The target was the chromophore lyase CpcT/CpeT (cpcT) of Paulinella chromatophora.

Target sequence: MSASLSQLVHQLSARFNNQQQAFDNPPLYAHIVVNCRPLVHLLPGSLLIEQSYAMDPLKPYRIRVLRAQTRDEKLIIFSYSLSDEQKYWGSVYEPERMLKIEEKDLQAIEGCNYIVRKKNSNFIGEVEPGCRCLVDRKGVTTYIVSKFELTNKGEMRTLDRGHNPVTHEQLWGSLGGVFEFNRTTDFSKEIPYDWIEEWKK

Starting antibody Fv, its heavy (HC) and light (LC) chains each numbered sequentially: VH: QVQLVQSGSELKKPGASVKVSCKASGYTFTSYDMNWVRQAPGQGLEWMGWINPRTGDTTYAQGFTGRFVFSLDTSVSTAYLQISSLKAEDTAVYYCAREDWSGYEDFDYWGQGTLVTVSS VL: DIQLTQSPSFLSASVGDRVTITCRASQGIDYYLAWYQQKPGKAPKLLIYYASTLQSGVPSRFSGSGSGTEFTLTISSLQPEDFATYYCQQYNNWPTFGGGTKVEIK

Predicted structure:
Amino acid sequence: MSASLSQLVHQLSARFNNQQQAFDNPPLYAHIVVNCRPLVHLLPGSLLIEQSYAMDPLKPYRIRVLRAQTRDEKLIIFSYSLSDEQKYWGSVYEPERMLKIEEKDLQAIEGCNYIVRKKNSNFIGEVEPGCRCLVDRKGVTTYIVSKFELTNKGEMRTLDRGHNPVTHEQLWGSLGGVFEFNRTTDFSKEIPYDWIEEWKK
Amino acid sequence: QVQLVQSGSELKKPGASVKVSCKASGYTFTSYDMNWVRQAPGQGLEWMGWINPRTGDTTYAQGFTGRFVFSLDTSVSTAYLQISSLKAEDTAVYYCAREDWSGYEDFDYWGQGTLVTVSS
Amino acid sequence: DIQLTQSPSFLSASVGDRVTITCRASQGIDYYLAWYQQKPGKAPKLLIYYASTLQSGVPSRFSGSGSGTEFTLTISSLQPEDFATYYCQQYNNWPTFGGGTKVEIK
């Protein structure tokens, strides 16, 4: 289990880009950059994630802190929001700014954690069951169905959809499209040795 | 709309071969593994295996590792199931089914099924 | 292989009844369970995946619950169109299906 946690954090610690997909399918897929980078001064497994359009890399449409941990023999990625998100936009490109994020700035997002399993050398994650991850979008509350896959070859695939909490109809997100990312920058060497030693215990 | 359209029913004699097709539309064919499921008359559902349309890699369930072959033609978004040396116990409806997401083998869209009848 | 045992194998109920079908796994499968509806001569239709997540387009009278080894499908108010056979299926490992539950409407 500890080896799988270390592998998960190593594989998450990267910049991902769907450039090939976006350029091959311009009306169907936006060009997205996902940066996921260790927050080395926080609790083990903490990562800053920024998701942006490639044309606007310093203005992410989503910024979160993730914390990968083992709980009850399961791999879980805990999701946190930041108290003042805009203050931290673009920090993933500037390690000195990342160091200013403190534990007190994190707020747990109930129902939005990912349950992760390792399958055929790949990691596969899905938001907690129960339809509890609620997001308000343009005055309409939806629950999120969110899935990801990380391969040992550095690929990442994602699917995100929002559903009506009463009728369960899909209100937004791809109907048949999966975002397909390649690893373009490796941040795994930034993972503190202390984290790896802690996970061995 | 996601659709899986299978070839028509087949009546065969023991020892013959059959090739069932499953043409996909309404989604990116190479983004989802294709699965095959068998249902003998009056029986439940039995998973036969899958094929990865990006790589051509196949996995066969135990009991389906000999006479059953999965293949693809990605240029026409079509998956195939070939059964050789047909036996009477191969009489069944054969379904293609798309997995919900790579690595999540719940099946969100199914073909209409192809009845293969093997009798002398 | 992971064996799934459904109960009951058969039930008869009236329109408006609450119906509960159970599925028991031979070993823990966490939340990796799906439910299908199959009408005579038709392909199965996915109702629920991840134990409790309702597939798009499925009426809200269907619900799923459970984890580990014990799972239920509930139809809160049975309708005439719900006459069918229901299958559970696990995908924690090699997919396997339960034996089915045939639901008849009185």

Nothing here was measured; every structure and every effect on binding was a computed prediction.

## Mutant 1: LC 56

The first swap was LC Ser56→Asp in CDR-L2. The starting design, which served as the first reference, had no reliable placement on the target, so the serine had no assignable partners. The mutation left predicted affinity just as poor. The added carboxylate did not settle the complex, and the swap was dropped.

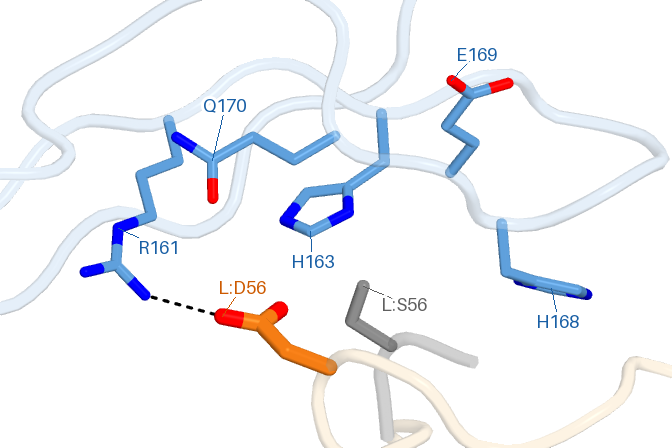
LC Ser56→Asp, with the old side chain in gray, the new one in orange, and target residues including His168, Glu169 and Gln170 in blue. Only one of the repeated predictions is pictured each time, with dashes for its possible hydrogen bonds; the description keeps to bonds found in a majority of the models.

## Mutant 2: LC 50

LC Tyr50→His altered another CDR-L2 residue whose contacts were undefined. In the model, it seemed not to matter for binding. The antibody's placement remained uncertain with the smaller ring, and the reference stood.

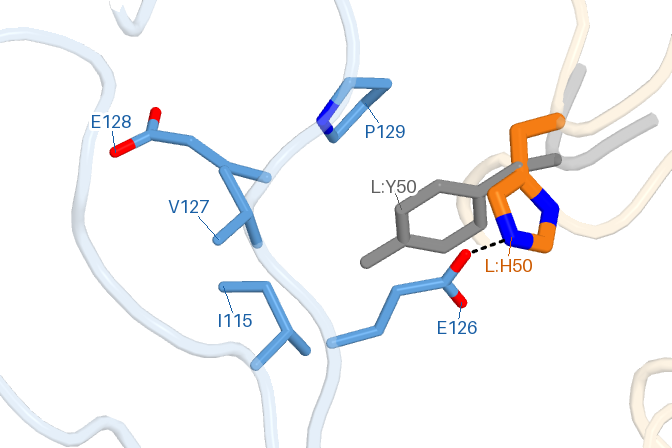
LC Tyr50→His, shown with target Ile115 and Glu126 through Pro129.

## Mutant 3: HC 100 and 106

HC Asp100→Phe and HC Asp106→Tyr replaced two CDR-H3 acids, neither with known partners. Predicted affinity came out ahead of the reference. A defined complex emerged, in which HC Phe100 lay against target Lys147 and Leu159, while HC Tyr106 only grazed that lysine. A phenyl ring suits both leucine and the aliphatic stem of lysine, which may explain the gain, although the swaps were not tested separately. Both were carried forward.

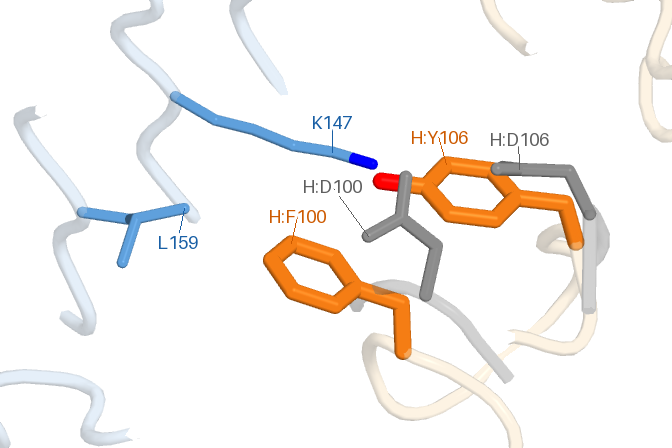
HC Asp100→Phe and Asp106→Tyr, with target Lys147 and Leu159.

## Mutant 4: HC 100

HC Phe100→Arg exchanged the ring resting on target Lys147 and Leu159 for a cation. The mutation severely compromised predicted affinity, and the antibody could no longer be placed reliably. Since neither aspartate nor arginine had supported a defined complex, this position probably needed a nonpolar surface. Phenylalanine was retained.

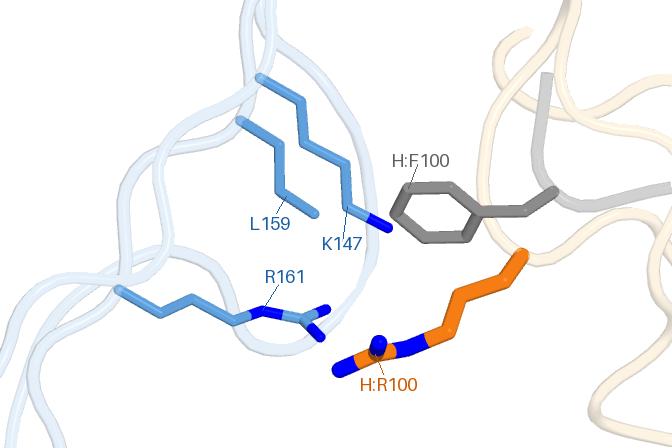
HC Phe100→Arg, with target Lys147, Leu159 and Arg161.

## Mutant 5: HC 101 and LC 91

HC Trp101→Asp was paired with LC Tyr91→Trp. The HC tryptophan had covered target Lys147, Phe148, Glu149, Arg157, Thr158 and Val178. The tyrosine, in CDR-L3, had leaned on target Arg117 and hydrogen-bonded to it through its own backbone. The pair seemed to hurt modelled binding badly, leaving no dependable arrangement to inspect. Loss of the broad indole surface was a plausible cause, but added bulk at LC 91 could also have contributed. Neither swap was kept.

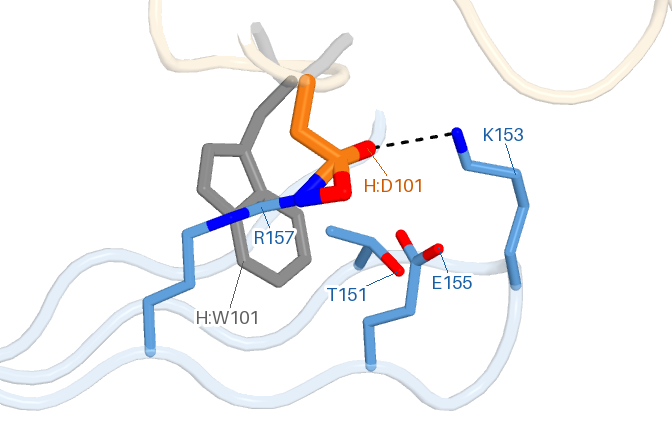
HC Trp101→Asp, with the old binder laid onto the new pose and target Thr151, Lys153, Glu155 and Arg157 drawn.

## Mutant 6: HC 99 and 106

HC Glu99→Gly removed a CDR-H3 side chain with no lasting target contact, and HC Tyr106→Asp restored the original acid where tyrosine had brushed target Lys147. Computed affinity came out far ahead, making this mutant the reference.

The glycine had no steady partner either, and the aspartate only skimmed the lysine, but the antibody shifted. HC Ser31 met target Val178, HC Arg54 met target Arg157, and the backbone of HC Phe100 hydrogen-bonded to that same target arginine. HC Trp101 left target Phe148, Arg157 and Thr158. The benefit was probably indirect, with smaller residues allowing the loop to seat differently.

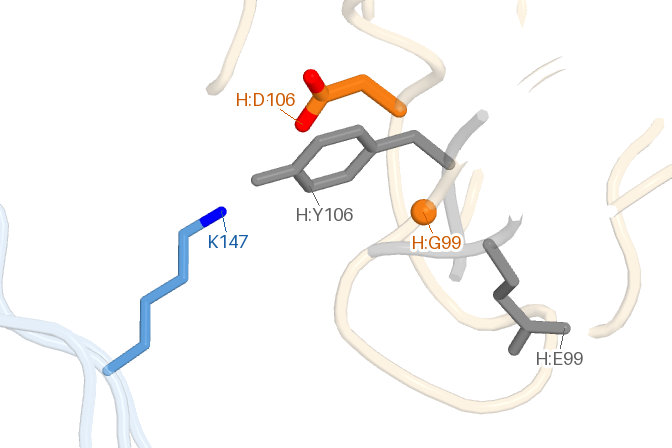
HC Glu99→Gly and Tyr106→Asp, with target Lys147.

## Mutant 7: HC His99 and Glu106

HC Gly99→His and HC Asp106→Glu enlarged both residues, of which only the aspartate had reached the target, faintly, at Lys147. The double mutation sharply reduced predicted affinity and was discarded. Direct contacts at these positions were unchanged, yet the antibody moved. HC Trp101 returned to target Phe148, Arg157 and Thr158, while HC Ser31 and Tyr32 lost target Val178. This partial reversal suggested that a side chain at HC 99 obstructed the better seating.

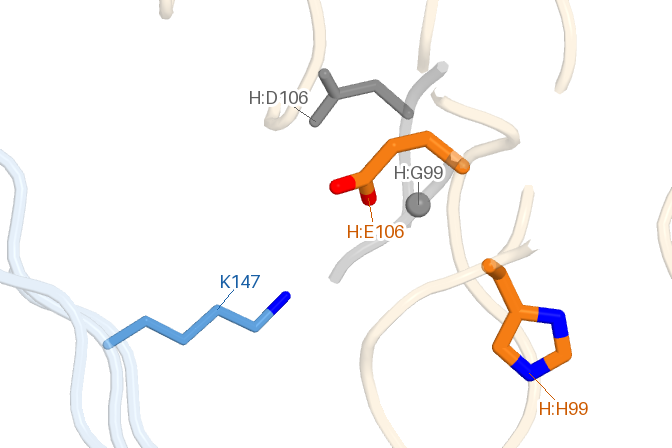
HC Gly99→His and Asp106→Glu, with target Lys147.

## Mutant 8: HC Glu99 and Ala106

HC Gly99→Glu and HC Asp106→Ala again replaced the partnerless glycine and the aspartate at the edge of target Lys147. The swaps appeared to do great harm to modelled binding, and the reference stood. Neither new residue held a target contact. HC Trp101 slipped back as before, HC Ser31 lost target Val178, and HC Arg54 and Phe100 came away from target Arg157. Glutamate and histidine at HC 99 had now both accompanied the poorer seating, pointing to a need for glycine, although HC 106 had changed each time too.

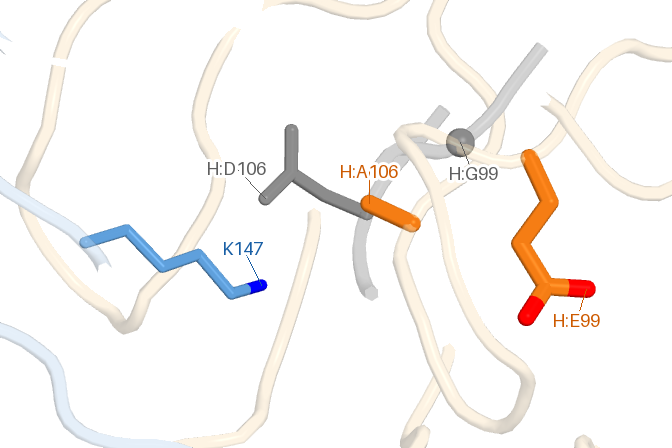
HC Gly99→Glu and Asp106→Ala, with target Lys147.

## Mutant 9: HC 101, 106 and 109

This mutant combined HC Trp101→Tyr, Asp106→Glu and Tyr109→Ser. In the reference, the tryptophan lay across target Ile124, Gly125, Glu126 and Lys147, the aspartate scarcely reached that lysine, and HC Tyr109 had no steady partner. Predicted affinity came out ahead, and all three swaps entered the reference.

HC Tyr101 rested on target Ile124, Lys147 and Glu149 and hydrogen-bonded to the backbone of target Gly125. HC Glu106 formed a salt bridge with target Lys147, whereas HC Ser109 remained unengaged. LC Asn92 lost a backbone hydrogen bond to target Arg117. The phenolic hydroxyl and the longer acid plausibly outweighed that loss, though their shares could not be separated. Glutamate at HC 106 had also appeared in mutant 7 without forming the bridge, so its value likely depended on the surrounding loop.

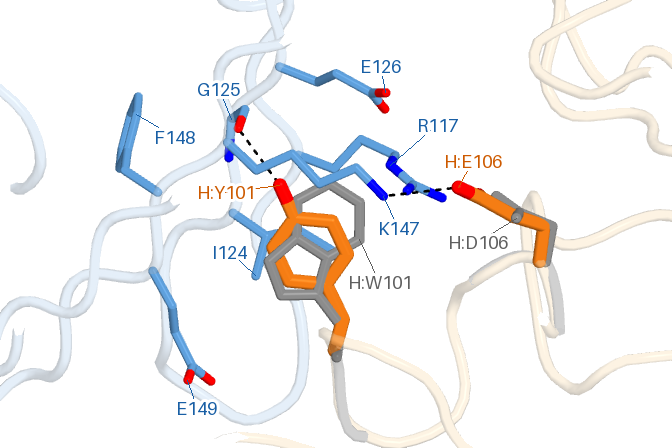
HC Trp101→Tyr and Asp106→Glu, with target residues including Ile124, Gly125, Lys147 and Glu149.

## Mutant 10: HC 32, HC 98 and LC 50

The swaps were HC Tyr32→Thr in CDR-H1, HC Arg98→Lys in CDR-H3 and LC Tyr50→Arg. The HC tyrosine had touched target Val178, and HC Arg98 had no persistent contact. The LC tyrosine had spanned target Glu126, Glu128 and Pro129 while hydrogen-bonding to the backbone of target Val127. Together the mutations greatly weakened expected affinity, and none was kept.

LC Arg50 preserved the hydrogen bond and formed a salt bridge with target Glu126, but covered less surface. HC Thr32 merely grazed target Arg157, and HC Lys98 found no partner. The antibody shifted, separating HC Ser31 from target Val178 and Glu180. A new charge pair apparently could not compensate for the lost aromatic packing and the displacement.

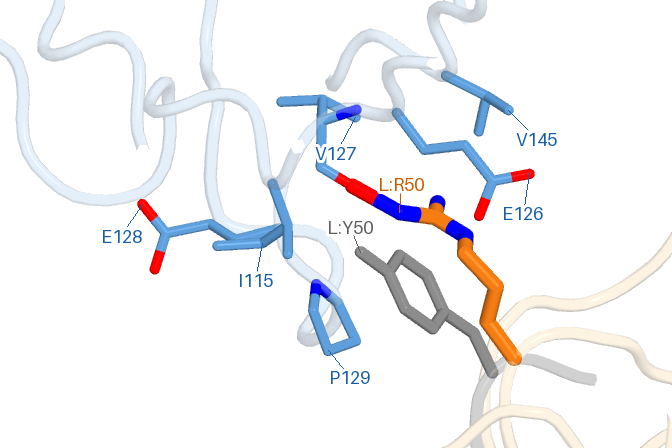
LC Tyr50→Arg, with target residues including Glu126 through Pro129.

## Mutant 11: HC 105

HC Glu105→Tyr replaced a CDR-H3 acid that had no stable hold on the target. It seemed to make little difference to predicted binding and was not adopted. The new ring met target Ile124, Glu126 and Lys147 and hydrogen-bonded to the backbone of target Gly125, but HC Tyr101 gave up its own contacts with the last two. One tyrosine had probably just taken over part of the other's role.

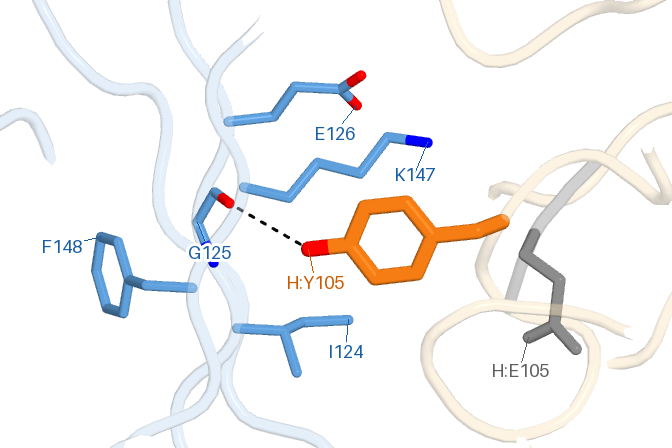
HC Glu105→Tyr, with target Ile124, Gly125, Glu126, Lys147 and Phe148.

## Mutant 12: HC 102, HC 109 and LC 94

HC Ser102→Gly, HC Ser109→Tyr and LC Trp94→His changed CDR-H3 and CDR-L3 residues that lacked steady target contacts. Computed affinity came out about even, leaving the reference in place. The replacements were equally unengaged. Nearby, HC Tyr101 traded its hydrogen bond to target Gly125 for bonds to target Lys119 and Asn122, one of several rearrangements that appeared to cancel out.

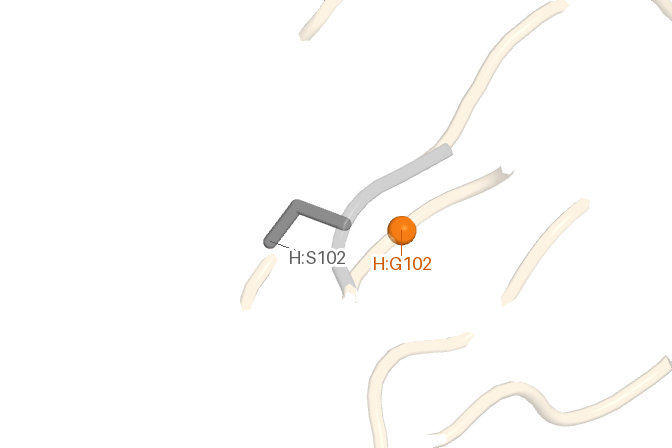
HC Ser102→Gly, with no target residue near enough to be drawn.

## Mutant 13: HC 54, HC 109 and LC 94

HC Arg54→Tyr in CDR-H2 accompanied HC Ser109→Tyr and LC Trp94→Glu. Only the arginine had engaged the target, lying against Arg157 despite their like charges. The mutations lowered predicted affinity and were dropped. HC Tyr54 made only glancing contact with target Glu155 and Glu180, and the other two made none that lasted. Lost packing may have outweighed relief from repulsion, but HC Asp33 gained a salt bridge to target Arg157, so the contacts did not clearly explain the decline.

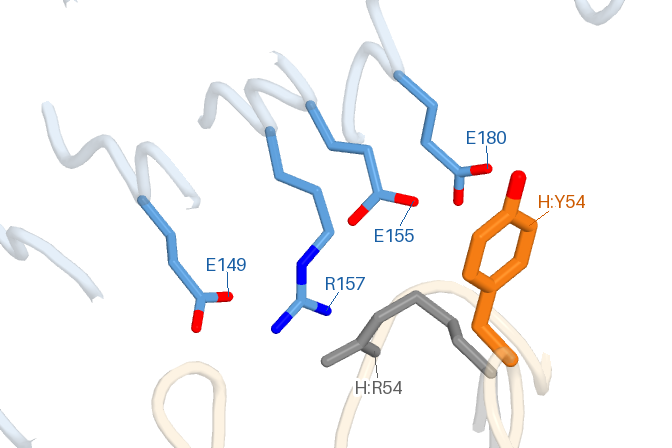
HC Arg54→Tyr, with target Glu149, Glu155, Arg157 and Glu180.

## Mutant 14: HC 102, LC 31 and LC 53

HC Ser102→Gly was combined with LC Tyr31→Trp in CDR-L1 and LC Thr53→Arg in CDR-L2. The serine had no regular partner, the tyrosine had touched target Pro129, and the threonine had touched target Cys131. Modelled binding seemed largely indifferent, and the reference was retained.

LC Trp31 added contacts with target Lys74 and Ile115, while LC Arg53 added target Val145 and a salt bridge to target Glu126. HC Gly102 stayed unengaged. However, HC Tyr101 lost target Gly125 and Lys147, and HC Tyr104 lost target Ile124, as in mutant 12, which shared the glycine. Losses in CDR-H3 may therefore have offset the LC gains.

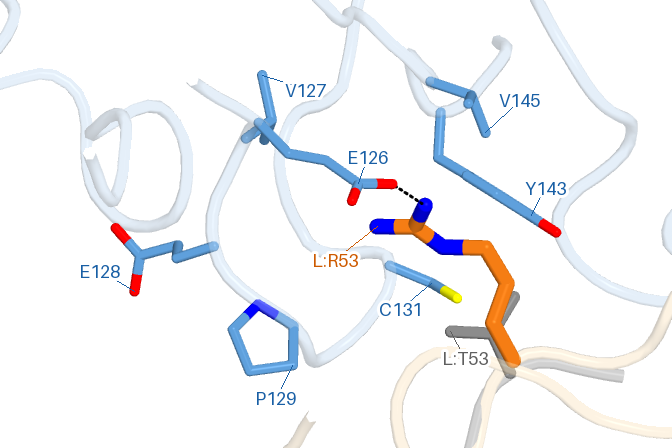
LC Thr53→Arg, with target residues including Glu126, Cys131 and Val145.

## What the predictions favored

The best design was mutant 9, with a confidently modelled interface and predicted binding far better than at the start. It carried HC Glu99→Gly, Asp100→Phe, Trp101→Tyr, Asp106→Glu and Tyr109→Ser.

Final sequence: VH: QVQLVQSGSELKKPGASVKVSCKASGYTFTSYDMNWVRQAPGQGLEWMGWINPRTGDTTYAQGFTGRFVFSLDTSVSTAYLQISSLKAEDTAVYYCARGFYSGYEEFDSWGQGTLVTVSS VL: DIQLTQSPSFLSASVGDRVTITCRASQGIDYYLAWYQQKPGKAPKLLIYYASTLQSGVPSRFSGSGSGTEFTLTISSLQPEDFATYYCQQYNNWPTFGGGTKVEIK

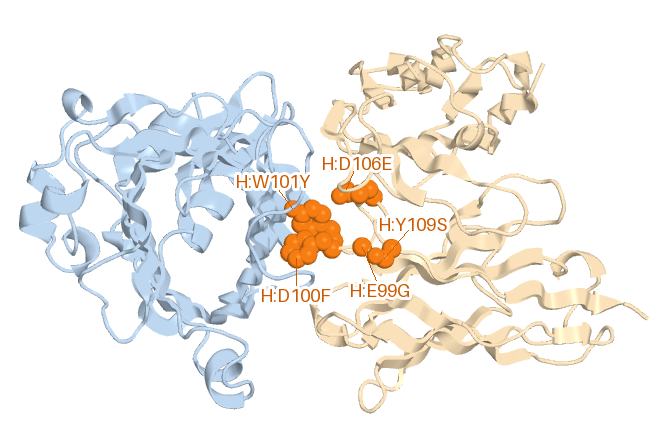
The whole final complex, with the target in pale blue, the binder in pale orange and side chains that differ from the start as orange spheres.

The predictions favored a CDR-H3 gathered around target Lys147. This meant a nonpolar ring at HC 100 against that lysine and target Arg157, Leu159 and Val178, a hydrogen-bonding aromatic at HC 101 beside target Ile124 and Gly125, and an acid at HC 106 long enough to reach the lysine's charge. Glycine at HC 99 appeared to permit this seating. Most of these preferences were inferred from combined swaps.

Unchanged residues completed the interface. HC Ser31 and Tyr32 covered target Val178, HC Tyr104 lay on target Lys119 and Ile124, and LC Tyr50 followed target Glu126 through Pro129. LC Tyr32 and Tyr91 engaged target Arg117, and LC Asp30 paired with target Lys74.

The model disfavored designs with a charge at HC 100, a sizeable side chain at HC 99, or small or charged residues in place of contacting aromatics. Extra contacts brought no predicted gain when existing ones were lost in exchange.